# Side-chain changes in a minibinder against a SnoaL-like protein

The target, a bacterial SnoaL-like domain-containing protein: MDYSAITHPVSRAAIEAWQKGDAKAWNALFAPNAQFFDDGNPRDLHRFSSEAIGHERFTSIDRVEDNGLSIYGHFHSDTWGDFRTYFKFHVNREGKIERLEIGQG

The starting minibinder, 89 residues long: NIKYIKIKLGENMTETTLKSELATLYLFSAKRIEDGKEVADNLLIILDKNGKILFEEHFVEDSEAVAFSAAKRVFKGYLKKLEEEEKNQ

Backbone model:
């Protein structure tokens, strides 16, 4: 999969780690108290990451917006099946992800 | 057309139904405390129009709202699949 459309270096690194199932690389990109939202509902980031990494992935990257911080595509979950998904990253001044928003999109 | 019904079955339990002509979703959600934090303990069932189970999953989420978002996502995928199958028959 070609990640060059994801122009922001942090979001690109995050998507690459996610797609490889690399939980260590993924977790390292987040600020200590990063907020996480699923369809606008607060959700536990660490539980989500531990359960989903290696079991859920983008099957296509269809659209990238917000200077490379918002990624839209087709998505597969080993548990939930196939659907359209977005990952929207919010990066702080230190270059760490301080908020992740996901949902059906 | 999807018909939405939500029923409170007790103080901490709900049954949510999404019904279409091709399939029906039931989400049973019970509120409980796990490790000092409130969670939703859920059973999701999707049936076709003949009552055959298309999907069944028991799972815990941070809230009923998060669980229902997942349920709607799965239901939409099954409806699309069933609509395409009917069109090709």
């Amino acid at each position: 999969m070609d990640y060059s459309a994801i122009t922001h270096p942090v979001s690109r690194a995050a998507i690459e780690a996610w797609q490889k199932g690399d939980a260590k690389a993924w977790n390292a990109l987040f600020a200590p108290n990063a907020q996480f939202f699923d369809d606008g509902n607060p959700r536990d980031l660490h539980r989500f990451s531990s359960e989903a990494i290696g079991h859920e992935r983008f099957t296509s990257i269809d659209r990238v917006e917000d200077n490379g911080l918002s990624i839209y595509g087709h998505f597969h979950s080993d548990t939930w099946g196939d659907f359209r998904t977005y990952f929207k990253f919010h990066v702080n001044r230190e270059g760490k992800i301080e908020r992740l928003e996901i949902g059906q999109g | 057309n999807i018909k939405y019904i939500k029923i409170k079955l007790g103080e901490n339990m709900t049954e949510t139904t999404l019904k279409s002509e091709l399939a029906t979703l039931y989400l049973f959600s019970a509120k409980r405390i796990e490790d000092g934090k409130e969670v939703a303990d859920n059973l999701l069932i999707i049936l076709d129009k003949n009552g055959k189970i298309l999907f069944e999953e028991h799972f815990v989420e941070d809230s009923e709202a998060v669980a229902f978002s997942a349920a709607k996502r799965v239901f939409k995928g099954y409806l699309k699949k069933l609509e395409e199958e009917e069109k090709n028959q």

The site combined a charged stretch of the target (Asp38, Asp39, Arg43, Asp44 and Arg47) with the aromatic side chains of Trp80 and Phe83. The binder faced it mainly with strand 5, helix 1 and the loop between them.

Nothing was measured in a laboratory: all structures and outcomes were computed predictions. Each mutant was built on, and compared with, the best design so far, called the baseline.

## E57K

Our model suggested that E57K enhanced recognition of the target, and it became the baseline. On binder strand 5, lysine lay against target Thr79 and Trp80 just as glutamate had, so the contacts did not explain the gain.

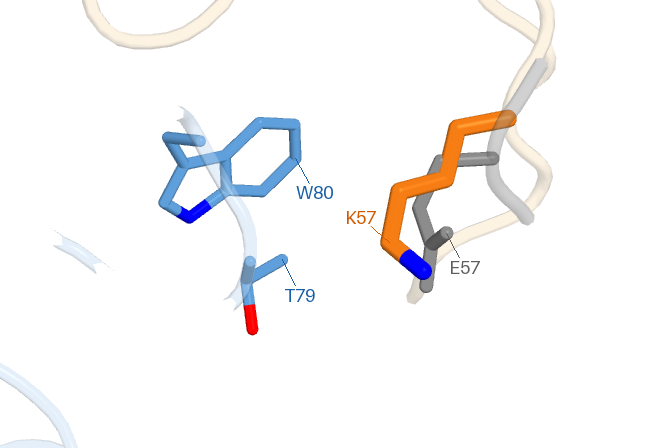
E57K beside target Thr79 and Trp80, with the old side chain gray, the new one orange and target residues blue. These views use one predicted model apiece and draw its polar contacts as dashes; the text counts only contacts that most of the models share.

## D62K

Under D62K, interaction was predicted to be strongly disfavoured. Binder Asp62, in the loop, had formed a hydrogen bond to the backbone of target Asp44 and a salt bridge with Arg47. The mutant could not be placed reliably, plausibly because lysine cannot accept that bond and would repel the arginine.

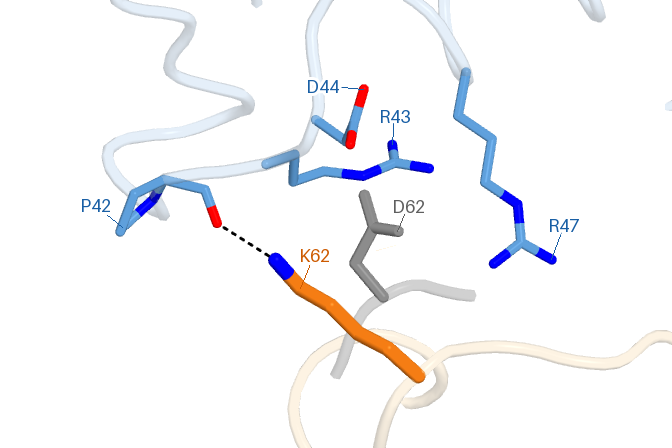
D62K with target Arg43, Asp44 and Arg47.

## S69Y

When S69Y was applied, predicted binding weakened sharply. Binder Ser69, on helix 1, had rested against target Asp39 and hydrogen-bonded to Asn41. No dependable arrangement emerged with tyrosine, whose ring was probably too large for this spot.

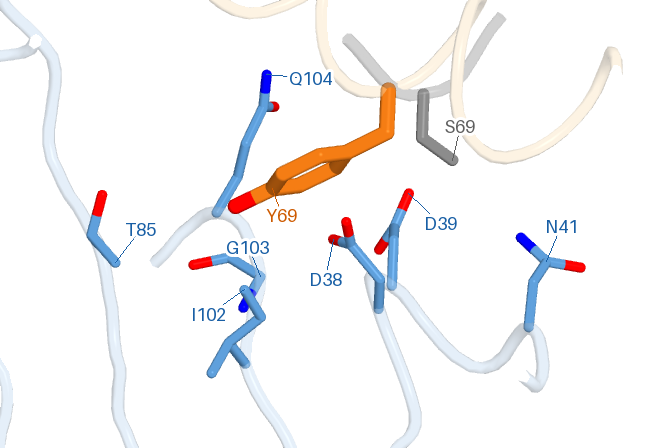
S69Y near target Asp38, Asp39 and Asn41.

## K76D

Once the binder acquired K76D, the complex was expected to be far more stable, and the mutation was kept. On helix 1, lysine had leaned on target Gln104, whereas aspartate hydrogen-bonded to it. That bond, or the removal of positive charge, may have outweighed the loss of the bond from binder Ser69 to target Asn41.

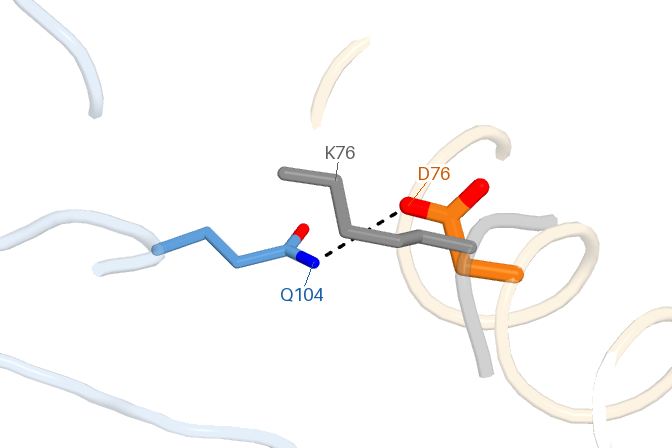
K76D beside target Gln104.

## V66K/R73K

V66K/R73K amounted to a large downgrade in predicted binding. On helix 1, binder Val66 had touched target Arg43, while binder Arg73 had paired with target Asp38 and Asp39 and lain against Phe83 and Gln104. The mutant had no convincing docked position, and this pair alone could not show which mutation was responsible.

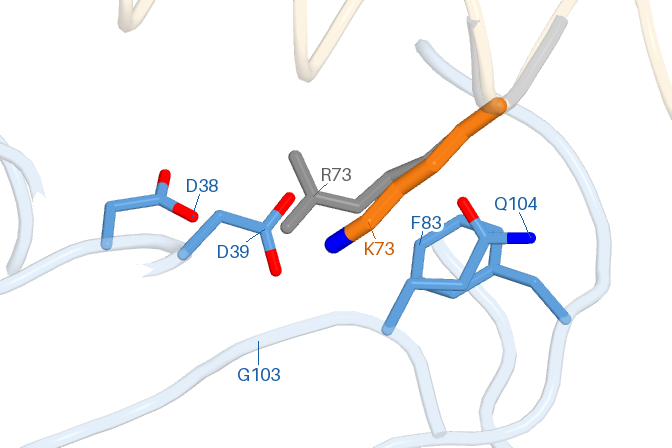
R73K from the double mutant, laid onto the earlier pose, with target Asp38, Asp39, Phe83 and Gln104.

## K80E

The model suggested that K80E greatly hindered recognition. Binder Lys80, on helix 1, had lacked a steady partner, while glutamate gained a hydrogen bond to target His74 and a salt bridge with Arg84. Despite some added packing elsewhere, binder Lys37 lost its bridge to target Asp44, and binder Asp62 stopped resting on target Arg43 and Asp44. Glu80 also sat one turn from binder Asp76, so repulsion between the two acids may have contributed.

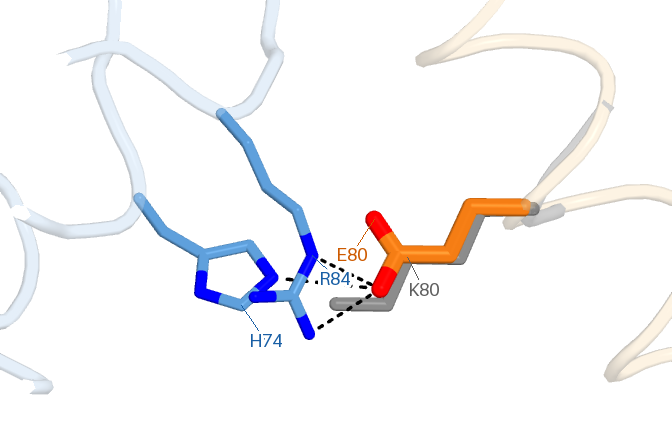
K80E with target His74 and Arg84, the old binder laid onto the new pose.

## A70I

Under A70I, interaction was predicted to be strongly favoured, giving a new baseline. Both side chains reached from helix 1 to target Trp80, but the larger isoleucine probably filled the space beside the ring better. Among other shifts, binder Phe55 regained contact with target Trp80, and binder Ser69 switched its hydrogen bond from target Asp39 to Asn41.

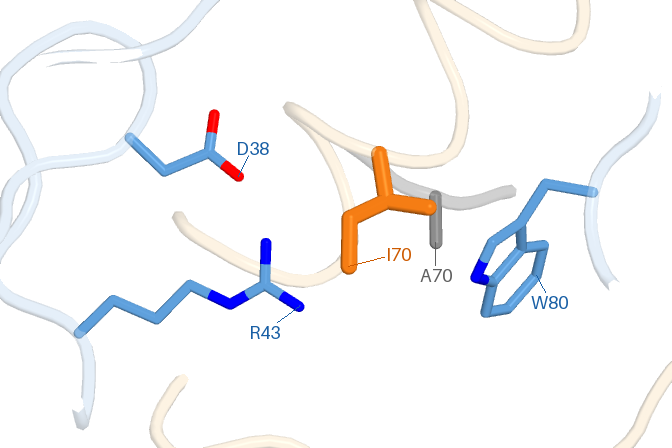
A70I among target Asp38, Arg43 and Trp80.

## F59N/V60N

When F59N/V60N was applied to strand 5, modelled binding weakened greatly. Binder residue 59 still met target Trp80 and residue 60 still grazed target Arg47, but binder Asp62 lost its bond to the target Asp44 backbone. Replacing an aromatic partner of tryptophan with a small polar amide was a likely cost, although neither mutation was tested alone.

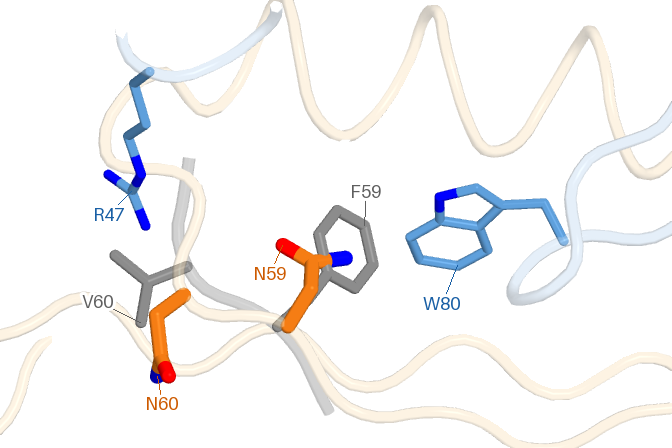
F59N/V60N with target Arg47 and Trp80.

## R73N

With R73N in the binder, the complex was expected to be far less stable. Binder Arg73 had bridged target Asp38 and Asp39 while lying along Phe83, Gly103 and Gln104. Short, neutral asparagine presumably could supply neither the charge nor the reach, and the binder's placement became uncertain.

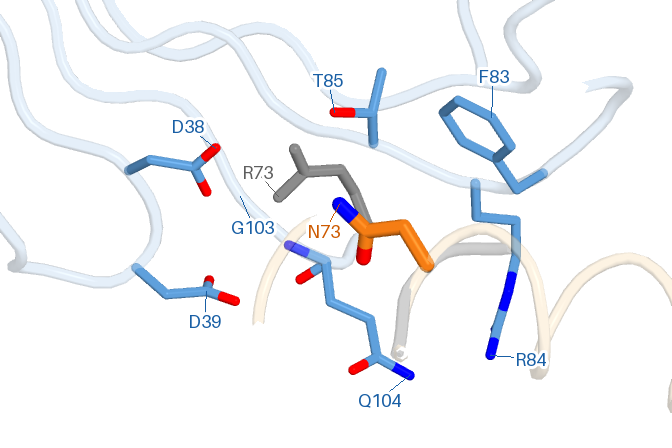
R73N laid onto the earlier pose, near target Asp38, Asp39, Phe83 and Gln104.

## E61Y

E61Y was a downgrade to predicted binding. Binder Glu61, on strand 5, had formed a salt bridge with target Arg43, although it sat near the like charge of target Glu51. Tyrosine hydrogen-bonded to Arg43 and touched both it and Arg47, but these target arginines seemed better served by a negative charge.

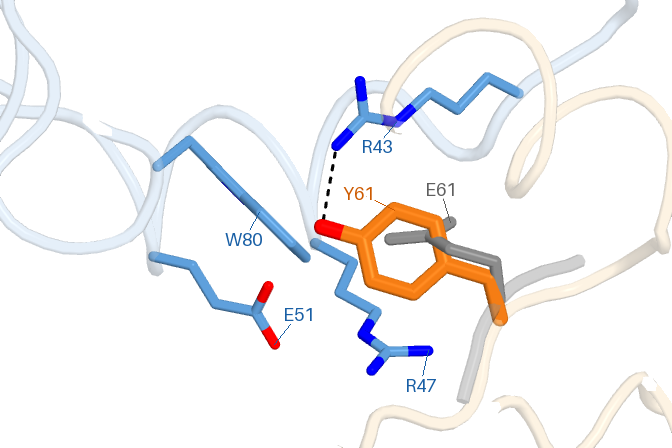
E61Y with target Arg43, Arg47 and Glu51.

## G77S

Our model suggested that G77S hindered recognition. Binder Gly77, on helix 1, had only brushed target Asp82 and Phe83. Serine added a hydrogen bond to the Asp82 backbone, yet binder Arg73 lost contact with target Gly103. Even a small side chain may have nudged the helix out of place.

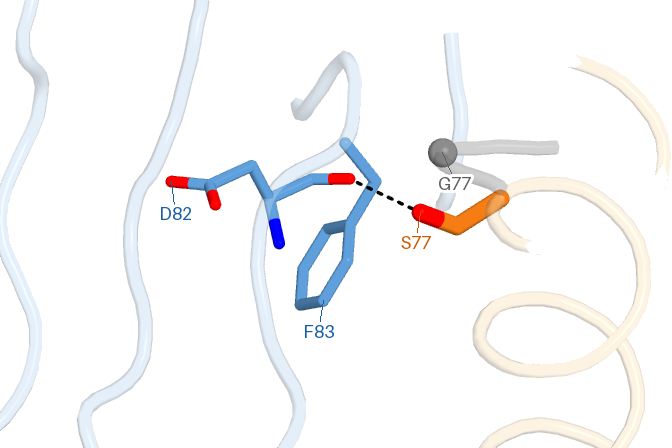
G77S beside target Asp82 and Phe83.

## R73K

Under R73K alone, interaction was predicted to be heavily disfavoured, and no trustworthy complex emerged. Lysine kept the charge, so pairing with both target Asp38 and Asp39 probably depended on arginine's broad, forked guanidinium group. This mutation could have accounted for the V66K/R73K result, leaving the effect of V66K unknown.

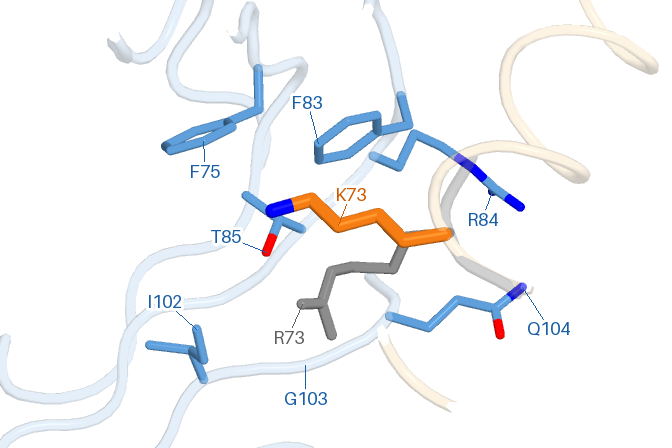
R73K laid onto the earlier pose, near target Phe83, Gly103 and Gln104.

## V74L

When V74L was applied, computed binding weakened. Leucine on helix 1 met target Trp80 as valine had, but binder Ser69 traded its bond to target Asn41 for one to Asp39, and binder Arg73 left target Gly103. The extra bulk may have shifted the helix.

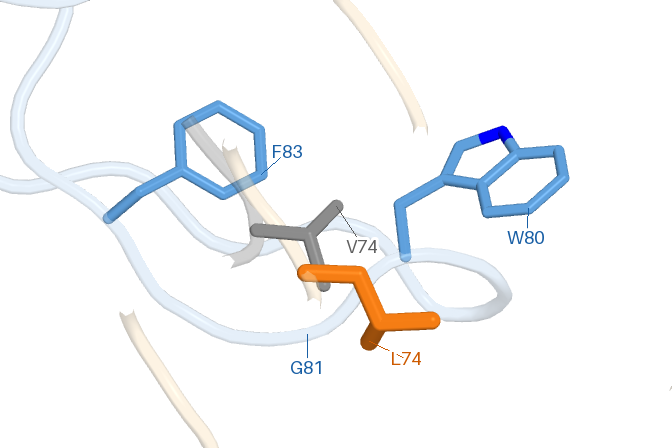
V74L with target Trp80, Gly81 and Phe83.

## K57I

Once the binder acquired K57I, the complex was expected to be much less stable. Binder Lys57 had lain against target Thr79 and Trp80, and the mutant could not be docked with confidence. Since glutamate had also made those contacts, the position may have suited a long, flexible chain with a polar tip over a branched hydrophobic one.

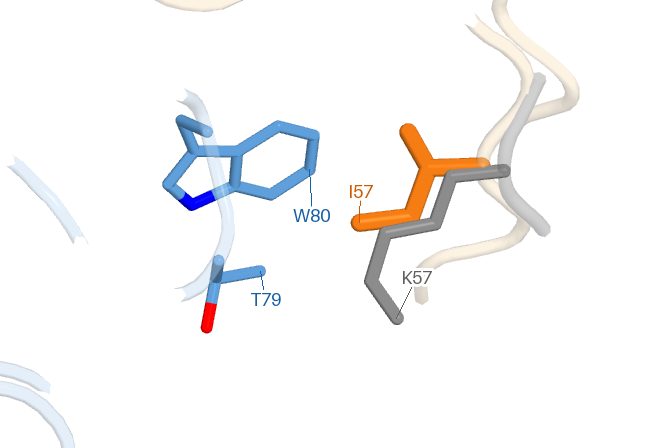
K57I laid onto the earlier pose, beside target Thr79 and Trp80.

## D76L/K80E

D76L/K80E was an upgrade to predicted binding, and both mutations entered the baseline. Binder Asp76 had by then only skimmed target Arg84 and Gln104, whereas leucine settled against Gln104. Binder Lys80 had faced the like charge of target Arg84, while glutamate formed a salt bridge with it and a hydrogen bond to target His74.

K80E had made the same contacts when it fared poorly beside binder Asp76, so removing the neighbouring acid may have let them pay off. However, A70I had also arrived in between, and D76L was never tested alone.

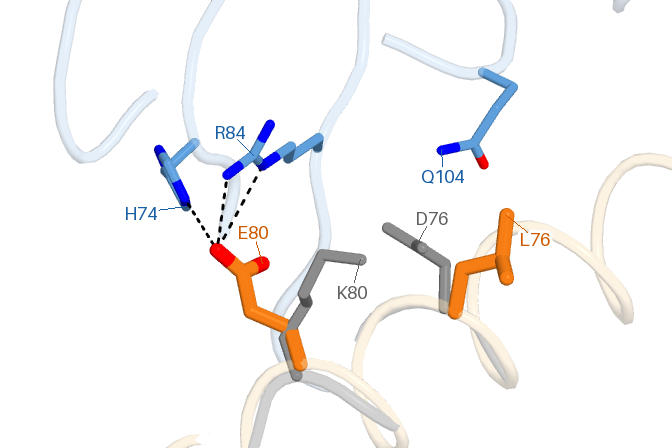
D76L/K80E with target His74, Arg84 and Gln104.

## A65S

The model suggested that A65S left recognition about the same, and it was not kept. Both alanine and serine on helix 1 touched target Asn41, and the hydroxyl added no new contact.

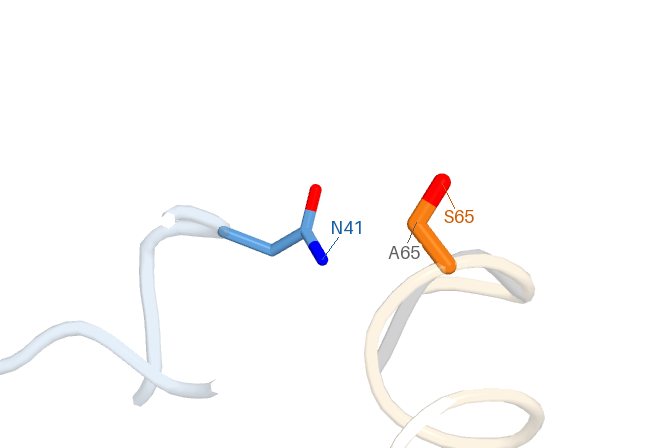
A65S beside target Asn41.

## The final design: E57K/A70I/K76L/K80E

The best design came from the D76L/K80E mutant. It ranked far above the start and had a confidently predicted interface.

Its sequence: NIKYIKIKLGENMTETTLKSELATLYLFSAKRIEDGKEVADNLLIILDKNGKILFEKHFVEDSEAVAFSIAKRVFLGYLEKLEEEEKNQ

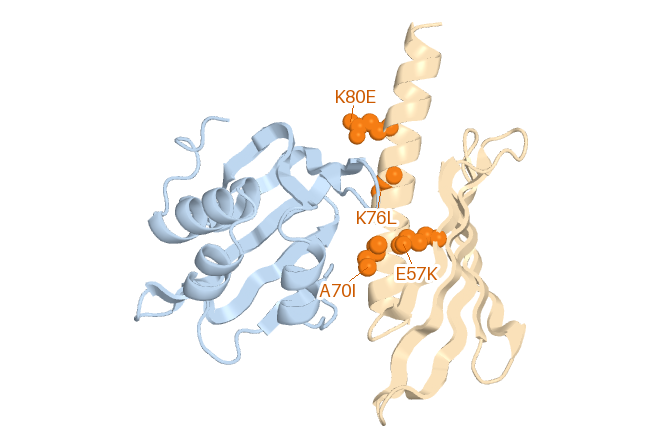
The final complex, with the target pale blue, the binder pale orange and side chains that differ from the start as orange spheres.

## What this target wanted from a binder

The predictions favoured a close-fitting cover for target Trp80, made of binder Phe55, Phe59, Ile70, Val74 and the long chain of Lys57. Size mattered by position: isoleucine did better than alanine at 70, but valine did better than leucine at 74.

Against the charged stretch, they favoured binder Arg73 for target Asp38 and Asp39, acids at binder positions 61 and 62 for target Arg43 and Arg47, and a small serine at 69 for target Asn41. Binder Glu80 suited target His74 and Arg84 in a design that also carried Leu76 and Ile70.

In the binder, the predictions argued against lysine or asparagine at 73, lysine at 62, tyrosine at 61 or 69, isoleucine at 57, serine in place of Gly77, and paired asparagines at 59 and 60. More tentatively, they discouraged placing acids at both 76 and 80.